Shaping a minibinder for Aspergillus lysozyme

This site on Aspergillus lysozyme poses a problem of mixed chemistry. Its helices and loops present oily and aromatic side chains among polar groups and exposed backbone. A binder has to cover the oily parts while replacing the hydrogen bonds that the polar parts would otherwise make with water.

Target sequence: MPSTVNLLLSALPALPMALAACPGPDVNTATTDLMKAFESWEPDVYDDGYGNPTIGYGHLCSDWSCSDVAYDIPLSEEDGVKLFAEDIAVYQDGVVSALDSSVTLNDNQYGALVSWCYNVGAGAVAESTLAARLNAGEDPNTVAEEELIKWVYANGEVSEGLKRRRNAEIELFQTSSDGEALPVSC

Starting minibinder, 67 residues: INKYAYFRVKPFIGEPSDESILLLESLLKTLEPYMKSSDPNIREQAQKIYDVKLKAYKAVKEKVAAQ

A model of the two together, with the target as the first chain:
């Protein structure tokens, strides 16, 4: 038999990409308000402190002229929100791809996970115990409370800023809502 | 549209654990082909991220070993 790795590599571009073609739904206003509170707003390009050319609500520019940005610079608040929504879409897809299609989340629960995914990266979410526990059918509010609070270390050191962000994400996740988000259908 | 979102230089966020060590090893491995990209902007940015993540990897490994 061909190796499992070789079969996986030859099949992945065609089959998993097609199954992941359902885009993650847009996050709700409660989610974008939470994320804005933790992302600085700047209408002009700035250094984020790591030598990254940055604009808007934490958009990484391709260069110090932000030539990848389709909006006039300096950004209006309206255009900054549009750019932010475009950036969030990658992480909406990241959350959907990490979760089994049996997982049901309302819009607040989903949005909290998108905020977390934006902050820690889609790779970390995909391999997380949080995702594994949700995929195992555990109660979502319990999983969020127990797992999100673990994500408070920056380069091995506890960060008070990350603690505040995780607690805000837990609060959003546990706020009841009739708005549906997952599973996606398209 | 922002294909560079993957290449942002930022701290690694995760508990100092065996799982975080494996995740950092996976991230470093994922960056390797981009460090060979024909696009010099991607190559340079990937190298910056790799160097930061490698430093984080070593720091996290030390913390785990000390537990």
């Amino acid at each position: 038999m061909p190796s499992t790795v070789n079969l996986l590599l030859s099949a992945l571009p065609a089959l998993p990409m097609a199954l992941a073609a359902c885009p993650g739904p847009d996050v709700n206003t409660a989610t974008t308000d939470l994320m804005k509170a933790f992302e600085s707003w700047e209408p002009d390009v700035y250094d984020d402190g790591y030598g990254n050319p940055t604009i808007g609500y934490g958009h990484l520019c391709s260069d110090w002229s932000c030539s990848d940005v389709a909006y006039d610079i300096p950004l209006s608040e309206e255009d900054g929100v549009k750019l932010f929504a475009e950036d969030i879409a990658v992480y909406q897809d990241g959350v959907v791809s990490a979760l089994d299609s049996s997982v049901t989340l309302n819009d607040n629960q989903y949005g909290a996970l998108v905020s977390w995914c934006y902050n820690v990266g889609a790779g970390a979410v995909a391999e997380s115990t949080l995702a594994a526990r949700l995929n195992a059918g555990e109660d979502p509010n319990t999983v969020a409370e127990e797992e999100l609070i673990k994500w408070v270390y920056a380069n091995g050191e506890v960060s008070e800023g990350l603690k505040r962000r995780r607690n805000a994400e837990i609060e959003l996740f546990q706020t009841s809502s009739d708005g549906e988000a997952l599973p996606v259908s398209c | 549209i922002n294909k560079y979102a993957y290449f942002r230089v930022k701290p690694f966020i995760g508990e100092p654990s065996d799982e975080s060590i494996l995740l950092l090893e996976s991230l470093l491995k994922t960056l390797e082909p981009y460090m060979k990209s024909s696009d010099p902007n991607i190559r340079e940015q990937a190298q910056k991220i790799y160097d930061v993540k490698l430093k984080a990897y070593k720091a996290v490994k030390e913390k785990v070993a000390a537990q």

Every structure and outcome here is computed, and none is measured. Each step makes one edit to the baseline, the best design so far, and is compared with it. Edited residues always belong to the binder.

1. Q: Lys63, in the binder's third helix, rests against target Gly156 and forms a salt bridge with Glu157. What is the likely effect of Lys63 to Asn? A: A predicted loss in binding, so Lys63 stays. The variant cannot be placed reliably on the target, which leaves its contacts unknown. A shorter, neutral side chain presumably gives up the attraction to the glutamate.

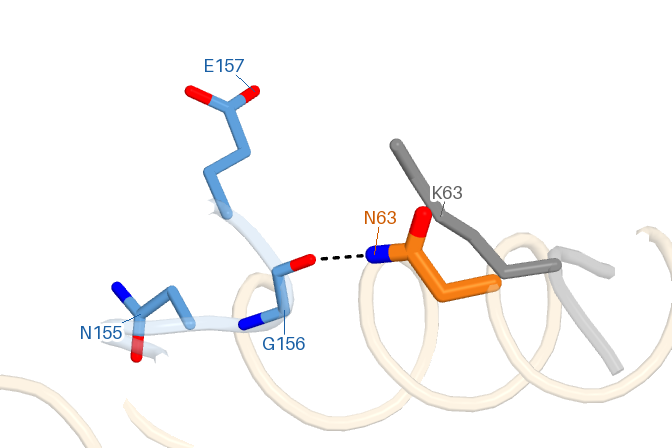
Lys63 to Asn near target Asn155, Gly156 and Glu157, with the old side chain gray, the new one orange and target residues blue. Each close-up shows one of several predicted models, with close polar atoms joined by dashes; the discussion ignores those that don't recur across predictions.

2. Q: Gly14, in a binder loop, makes a backbone-to-backbone hydrogen bond with target Tyr153. Imagine a version that differs only by Gly14 to Leu. How would its affinity compare? A: Predicted affinity is far lower, and the baseline stands. No dependable bound arrangement emerges. Leucine may need more room than the loop has, or resist a backbone shape that glycine adopts easily.

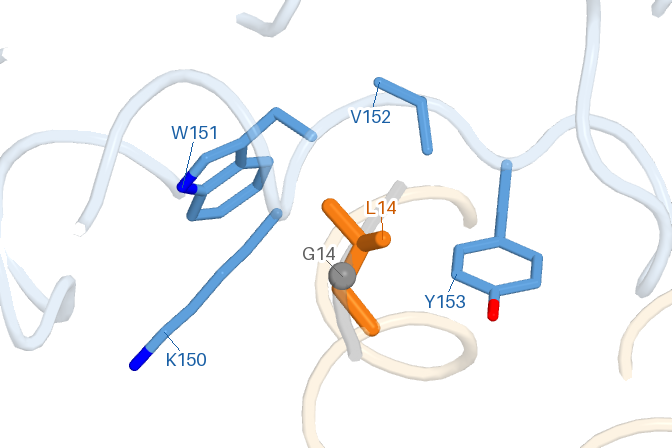
Gly14 to Leu beside target Lys150, Trp151, Val152 and Tyr153.

3. Q: Ala56, in the third helix, only grazes target Asn155. Does Ala56 to Ser improve affinity? A: Yes, predicted affinity improves, and Ser56 joins the baseline. The serine hydrogen-bonds to Asn155. The binder also shifts, so that its Ala5 bonds backbone to backbone with target Ala122 and its Tyr6 meets target Leu15 and Pro16. Both the added hydroxyl and the new seating may contribute.

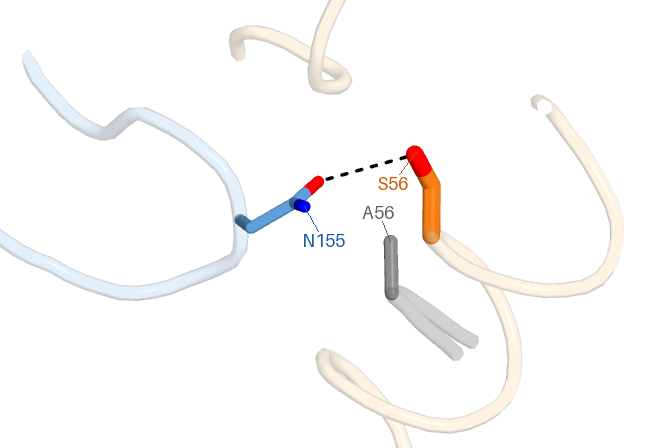
Ala56 to Ser next to target Asn155.

4. Q: Glu15, in the loop, lies against target Lys150 and Tyr153. Glu15 to Asp: keep or toss? A: Toss, since predicted binding worsens greatly. Asp15 still meets Tyr153 but loses Lys150. Binder Lys10 also loses a salt bridge to target Asp48, and binder Arg8 a hydrogen bond to target Asn119. With the charge unchanged, the shorter reach is the likely cause.

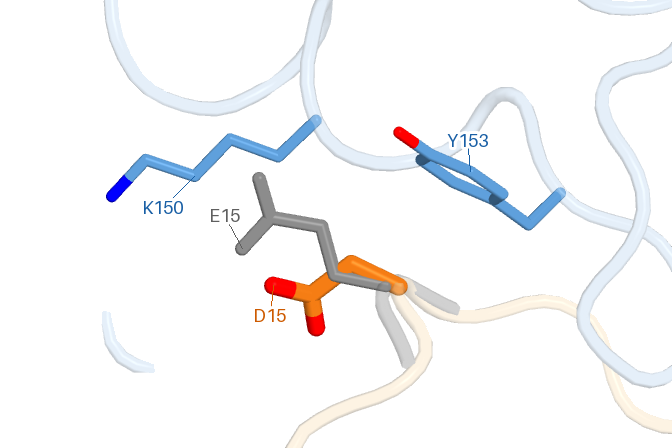
Glu15 to Asp with target Lys150 and Tyr153.

5. Q: Tyr34, in the second helix, sits against target Leu12 and Leu15. Is Tyr34 to Val positive, negative or null for affinity? A: Negative, by prediction, so Tyr34 stays. The binder shifts and Val34 meets target Ala11 instead, while binder Ala5 and Tyr6 lose contacts. Valine is probably too small to cover the leucines as a broad aromatic ring does.

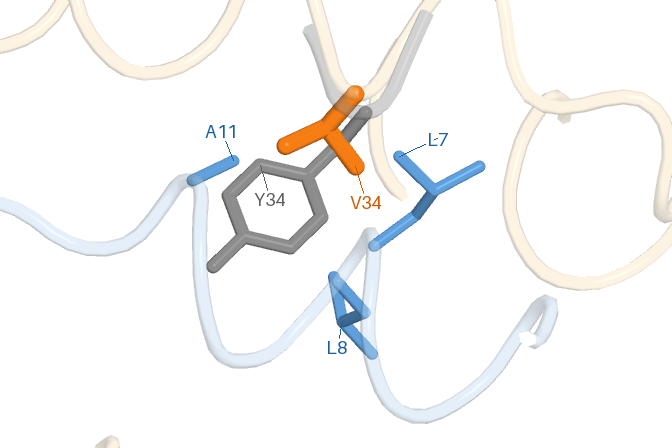
Tyr34 to Val near target Leu7, Leu8 and Ala11, with the old binder laid onto the new pose.

6. Q: The baseline still has Glu15 against target Lys150 and Tyr153. What is the likely effect of Glu15 to Phe? A: A large predicted loss in binding, and the edit is dropped. The ring touches Tyr153 but not Lys150, the binder moves, and its Tyr6 and Arg8 lose contacts. A rigid, uncharged ring seems a poor substitute for a flexible acid beside lysine.

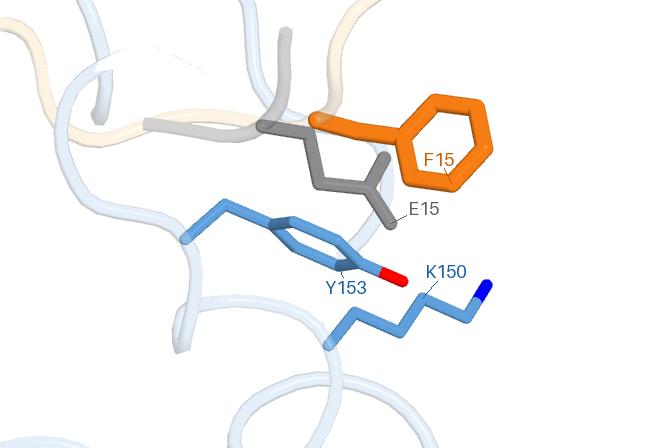
Glu15 to Phe with target Lys150 and Tyr153.

7. Q: Ala5, in the first helix, nestles against target Val90 and Tyr91 and shares a backbone hydrogen bond with Ala122. If the only difference is Ala5 to Ile, how does affinity compare? A: It is predicted to be lower, so Ala5 stays. Ile5 finds no lasting contact, the binder shifts, and its Tyr4 and Tyr6 lose packing. The branched side chain probably crowds a space suited to a methyl group.

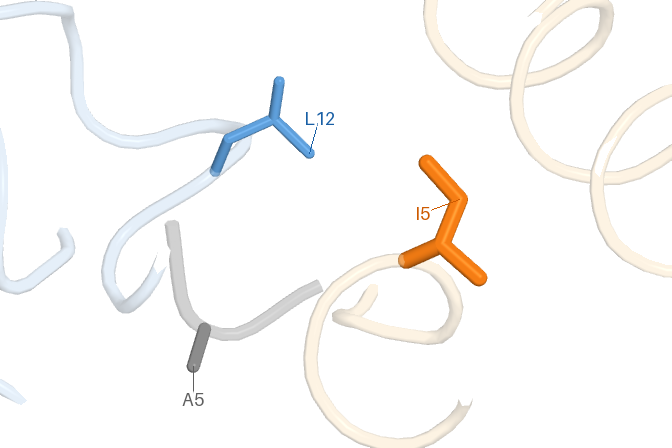
Ala5 to Ile near target Leu12, with the old binder laid onto the new pose.

8. Q: Ile13, in the loop, contacts target Asn119, Val120, Trp151 and Leu162. Does Ile13 to Met improve affinity? A: Yes, predicted affinity improves greatly, and Met13 enters the baseline. It retains those contacts except Trp151 and adds backbone-to-backbone hydrogen bonds with target Val152 and Tyr153. Binder Arg8 trades target Asn119 and Val120 for Tyr91 and Tyr118, and binder Val9 leaves target Leu60. Isoleucine branches right beside the backbone, so removing that branch may let the two chains pair more closely.

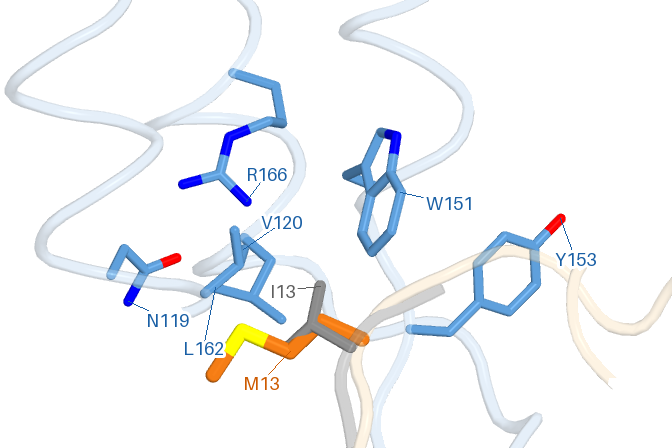
Ile13 to Met among target Asn119, Val120, Trp151, Tyr153, Leu162 and Arg166.

9. Q: Lys48, in the third helix, hydrogen-bonds to target Asn52. Lys48 to Leu: keep or toss? A: Toss, because modelled binding is far worse. Leu48 only brushes Asn52, and binder Pro11 loses target Asn155, although binder Arg8 gains some packing. Leucine's side chain cannot donate a hydrogen bond, which probably leaves the target's amide poorly partnered.

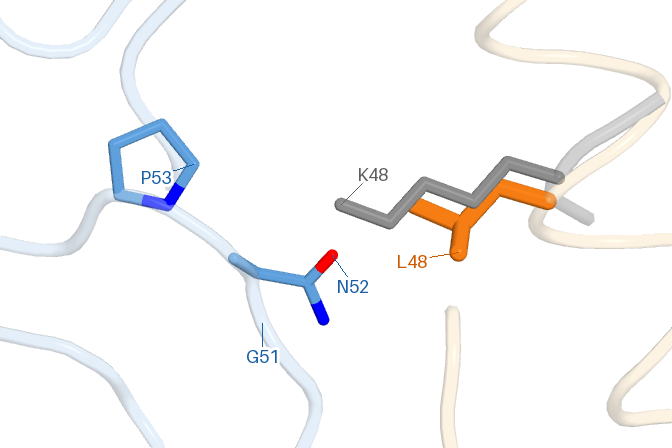
Lys48 to Leu beside target Gly51, Asn52 and Pro53.

10. Q: Glu15 now makes a backbone hydrogen bond with target Lys150, besides resting on it and Tyr153. How would you rate Glu15 to Gly for affinity: positive, negative or null? A: Strongly negative, by prediction, so Glu15 stays. There is no trustworthy complex from which to read contacts. Removing the side chain plausibly sacrifices its packing and charge while loosening the loop.

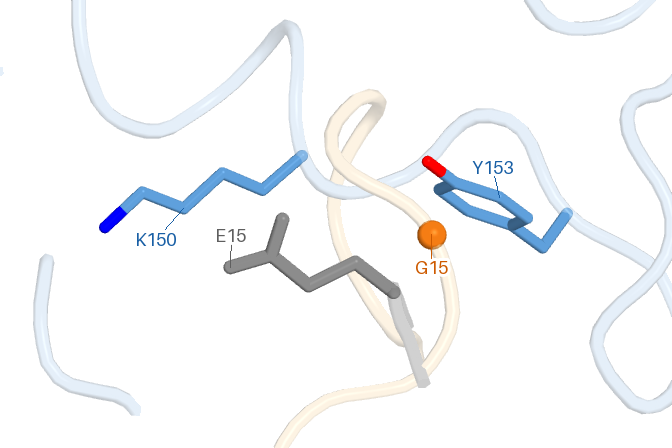
Glu15 to Gly near target Lys150 and Tyr153, with the variant laid onto the earlier design's pose.

11. Q: In the current baseline, Gly14 only skims target Lys150, Trp151 and Tyr153. What is the likely effect of Gly14 to Ser? A: A predicted loss in binding, and Gly14 remains. Ser14 settles against Trp151 and binder Arg8 gains contact with target Val120, so the contacts do not explain the loss. Taken with the leucine result, it suggests that the loop relies on glycine's backbone freedom.

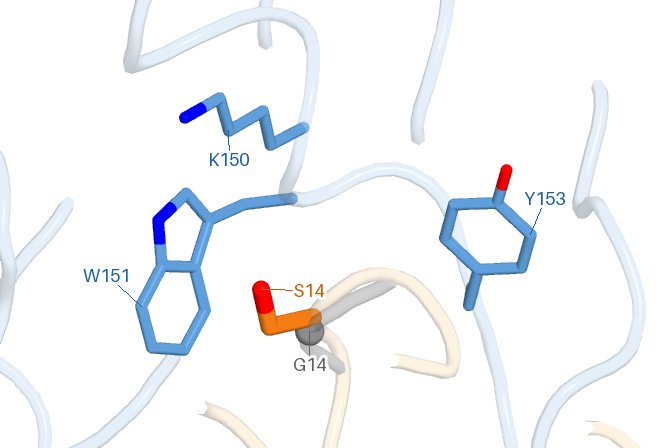
Gly14 to Ser beside target Lys150, Trp151 and Tyr153.

12. Q: Ile1, at the binder's tip, has only glancing contact with target Leu9, Met17, Val90, Gly94 and Ser97. Imagine Ile1 to Leu as the sole change. How would affinity compare? A: Predicted affinity is roughly unchanged, and the baseline keeps Ile1. Leu1 just grazes Val90, and binder Tyr34 loses target Leu12. A loosely held chain end probably distinguishes little between these isomers.

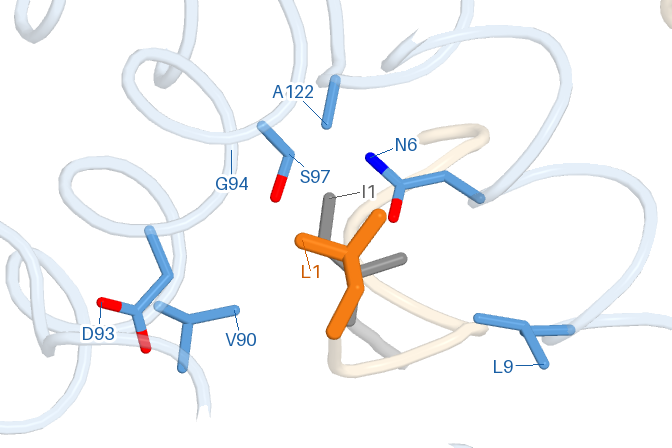
Ile1 to Leu with nearby target residues, including Leu9, Val90, Gly94 and Ser97.

13. Q: Lys3, in the first helix, leans on target Leu8. Does Lys3 to Leu improve affinity? A: Yes, computed affinity improves, and Leu3 is carried forward. The leucine makes only faint contact with target Leu15, while binder Leu23 gains packing against target Trp151. The local contacts hardly explain the gain, though removing a charge from oily surroundings may help.

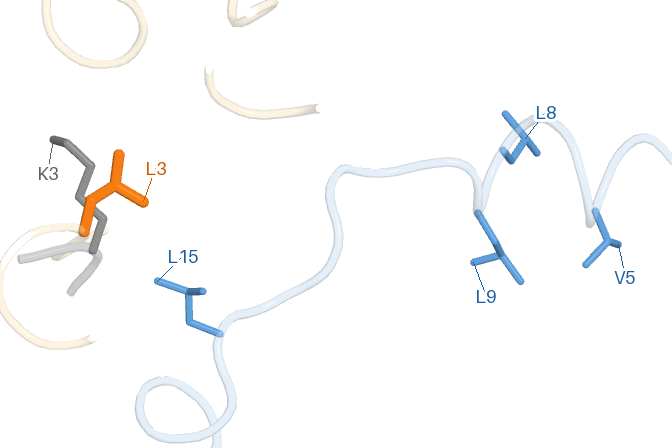
Lys3 to Leu near target Val5, Leu8, Leu9 and Leu15.

14. Q: Arg8, in the loop, lies against target Tyr91, Val120 and Gly121 and hydrogen-bonds to Tyr91 and the backbone of Tyr118. Arg8 to Gly: keep or toss? A: Either, as predicted binding is about the same, and the baseline retains Arg8. Gly8 has no persistent contact, but binder Phe12 gains a backbone hydrogen bond to target Asn155, and binder Tyr34 packs against target Pro13. These may compensate, or arginine's contacts may only just repay the cost of stripping away its water.

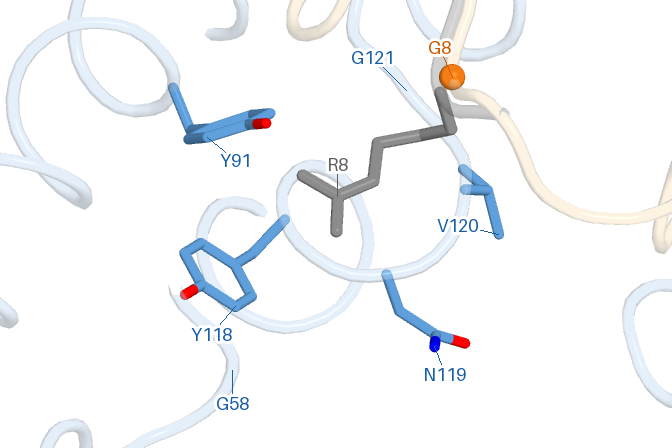
Arg8 to Gly among target Gly58, Tyr91, Tyr118, Asn119, Val120 and Gly121.

15. Q: Met13 contacts target Asn119, Val120 and Leu162 and pairs its backbone with Val152 and Tyr153. Is Met13 to Glu positive, negative or null for affinity? A: Null, by prediction, so Met13 stays. Glu13 preserves those contacts except Asn119, whose backbone now takes a hydrogen bond from binder Lys10. Like methionine, glutamate has no branch beside the backbone, which suggests that shape matters more here than oiliness.

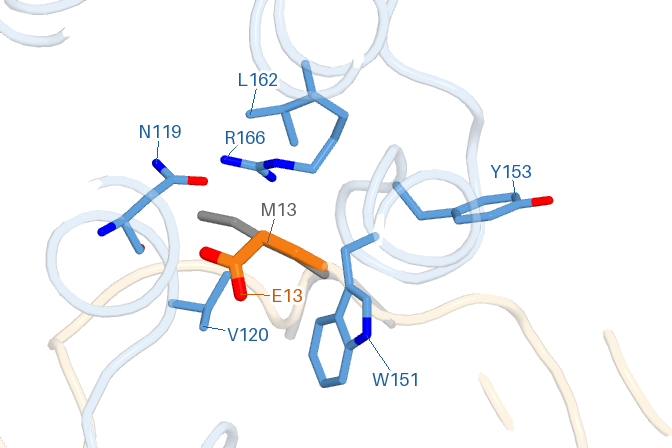
Met13 to Glu among target Asn119, Val120, Trp151, Tyr153, Leu162 and Arg166.

The best design of the series carries Ala56 to Ser, Ile13 to Met and Lys3 to Leu. It is predicted to bind far better than the start, and its interface is modelled with confidence.

Final sequence: INLYAYFRVKPFMGEPSDESILLLESLLKTLEPYMKSSDPNIREQAQKIYDVKLKSYKAVKEKVAAQ

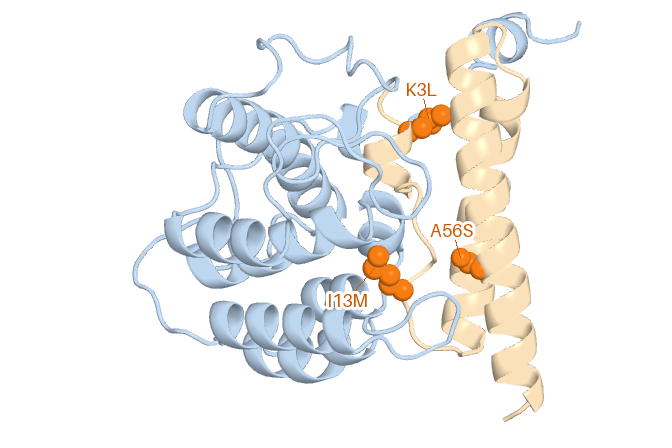
The whole final complex, with the target pale blue, the binder pale orange and side chains that differ from the start as orange spheres.

What does this target want from a binder? Above all, the predictions favor a loop that pairs its backbone with the target stretch from Lys150 to Asn155. Binder position 13 does best with a long side chain unbranched near the backbone, either methionine or glutamate. Position 14 favors glycine, and position 15 a glutamate that reaches both target Lys150 and Tyr153.

In the binder's third helix, the predictions favor polar partners: Lys48 for target Asn52, Ser56 for target Asn155 and Lys63 for target Glu157. Near the target's oily Leu12 and Leu15, they favor a broad ring at binder position 34 and leucine over lysine at position 3. Position 5 is best left small, against target Val90 and Tyr91.

The predictions argue against adding bulk at binder positions 5 or 14, replacing Glu15, shrinking Tyr34, or removing the lysines at 48 and 63. Positions 1 and 8 tolerate the edits tried, and binder Arg8 shows that a well-connected side chain need not add to predicted affinity.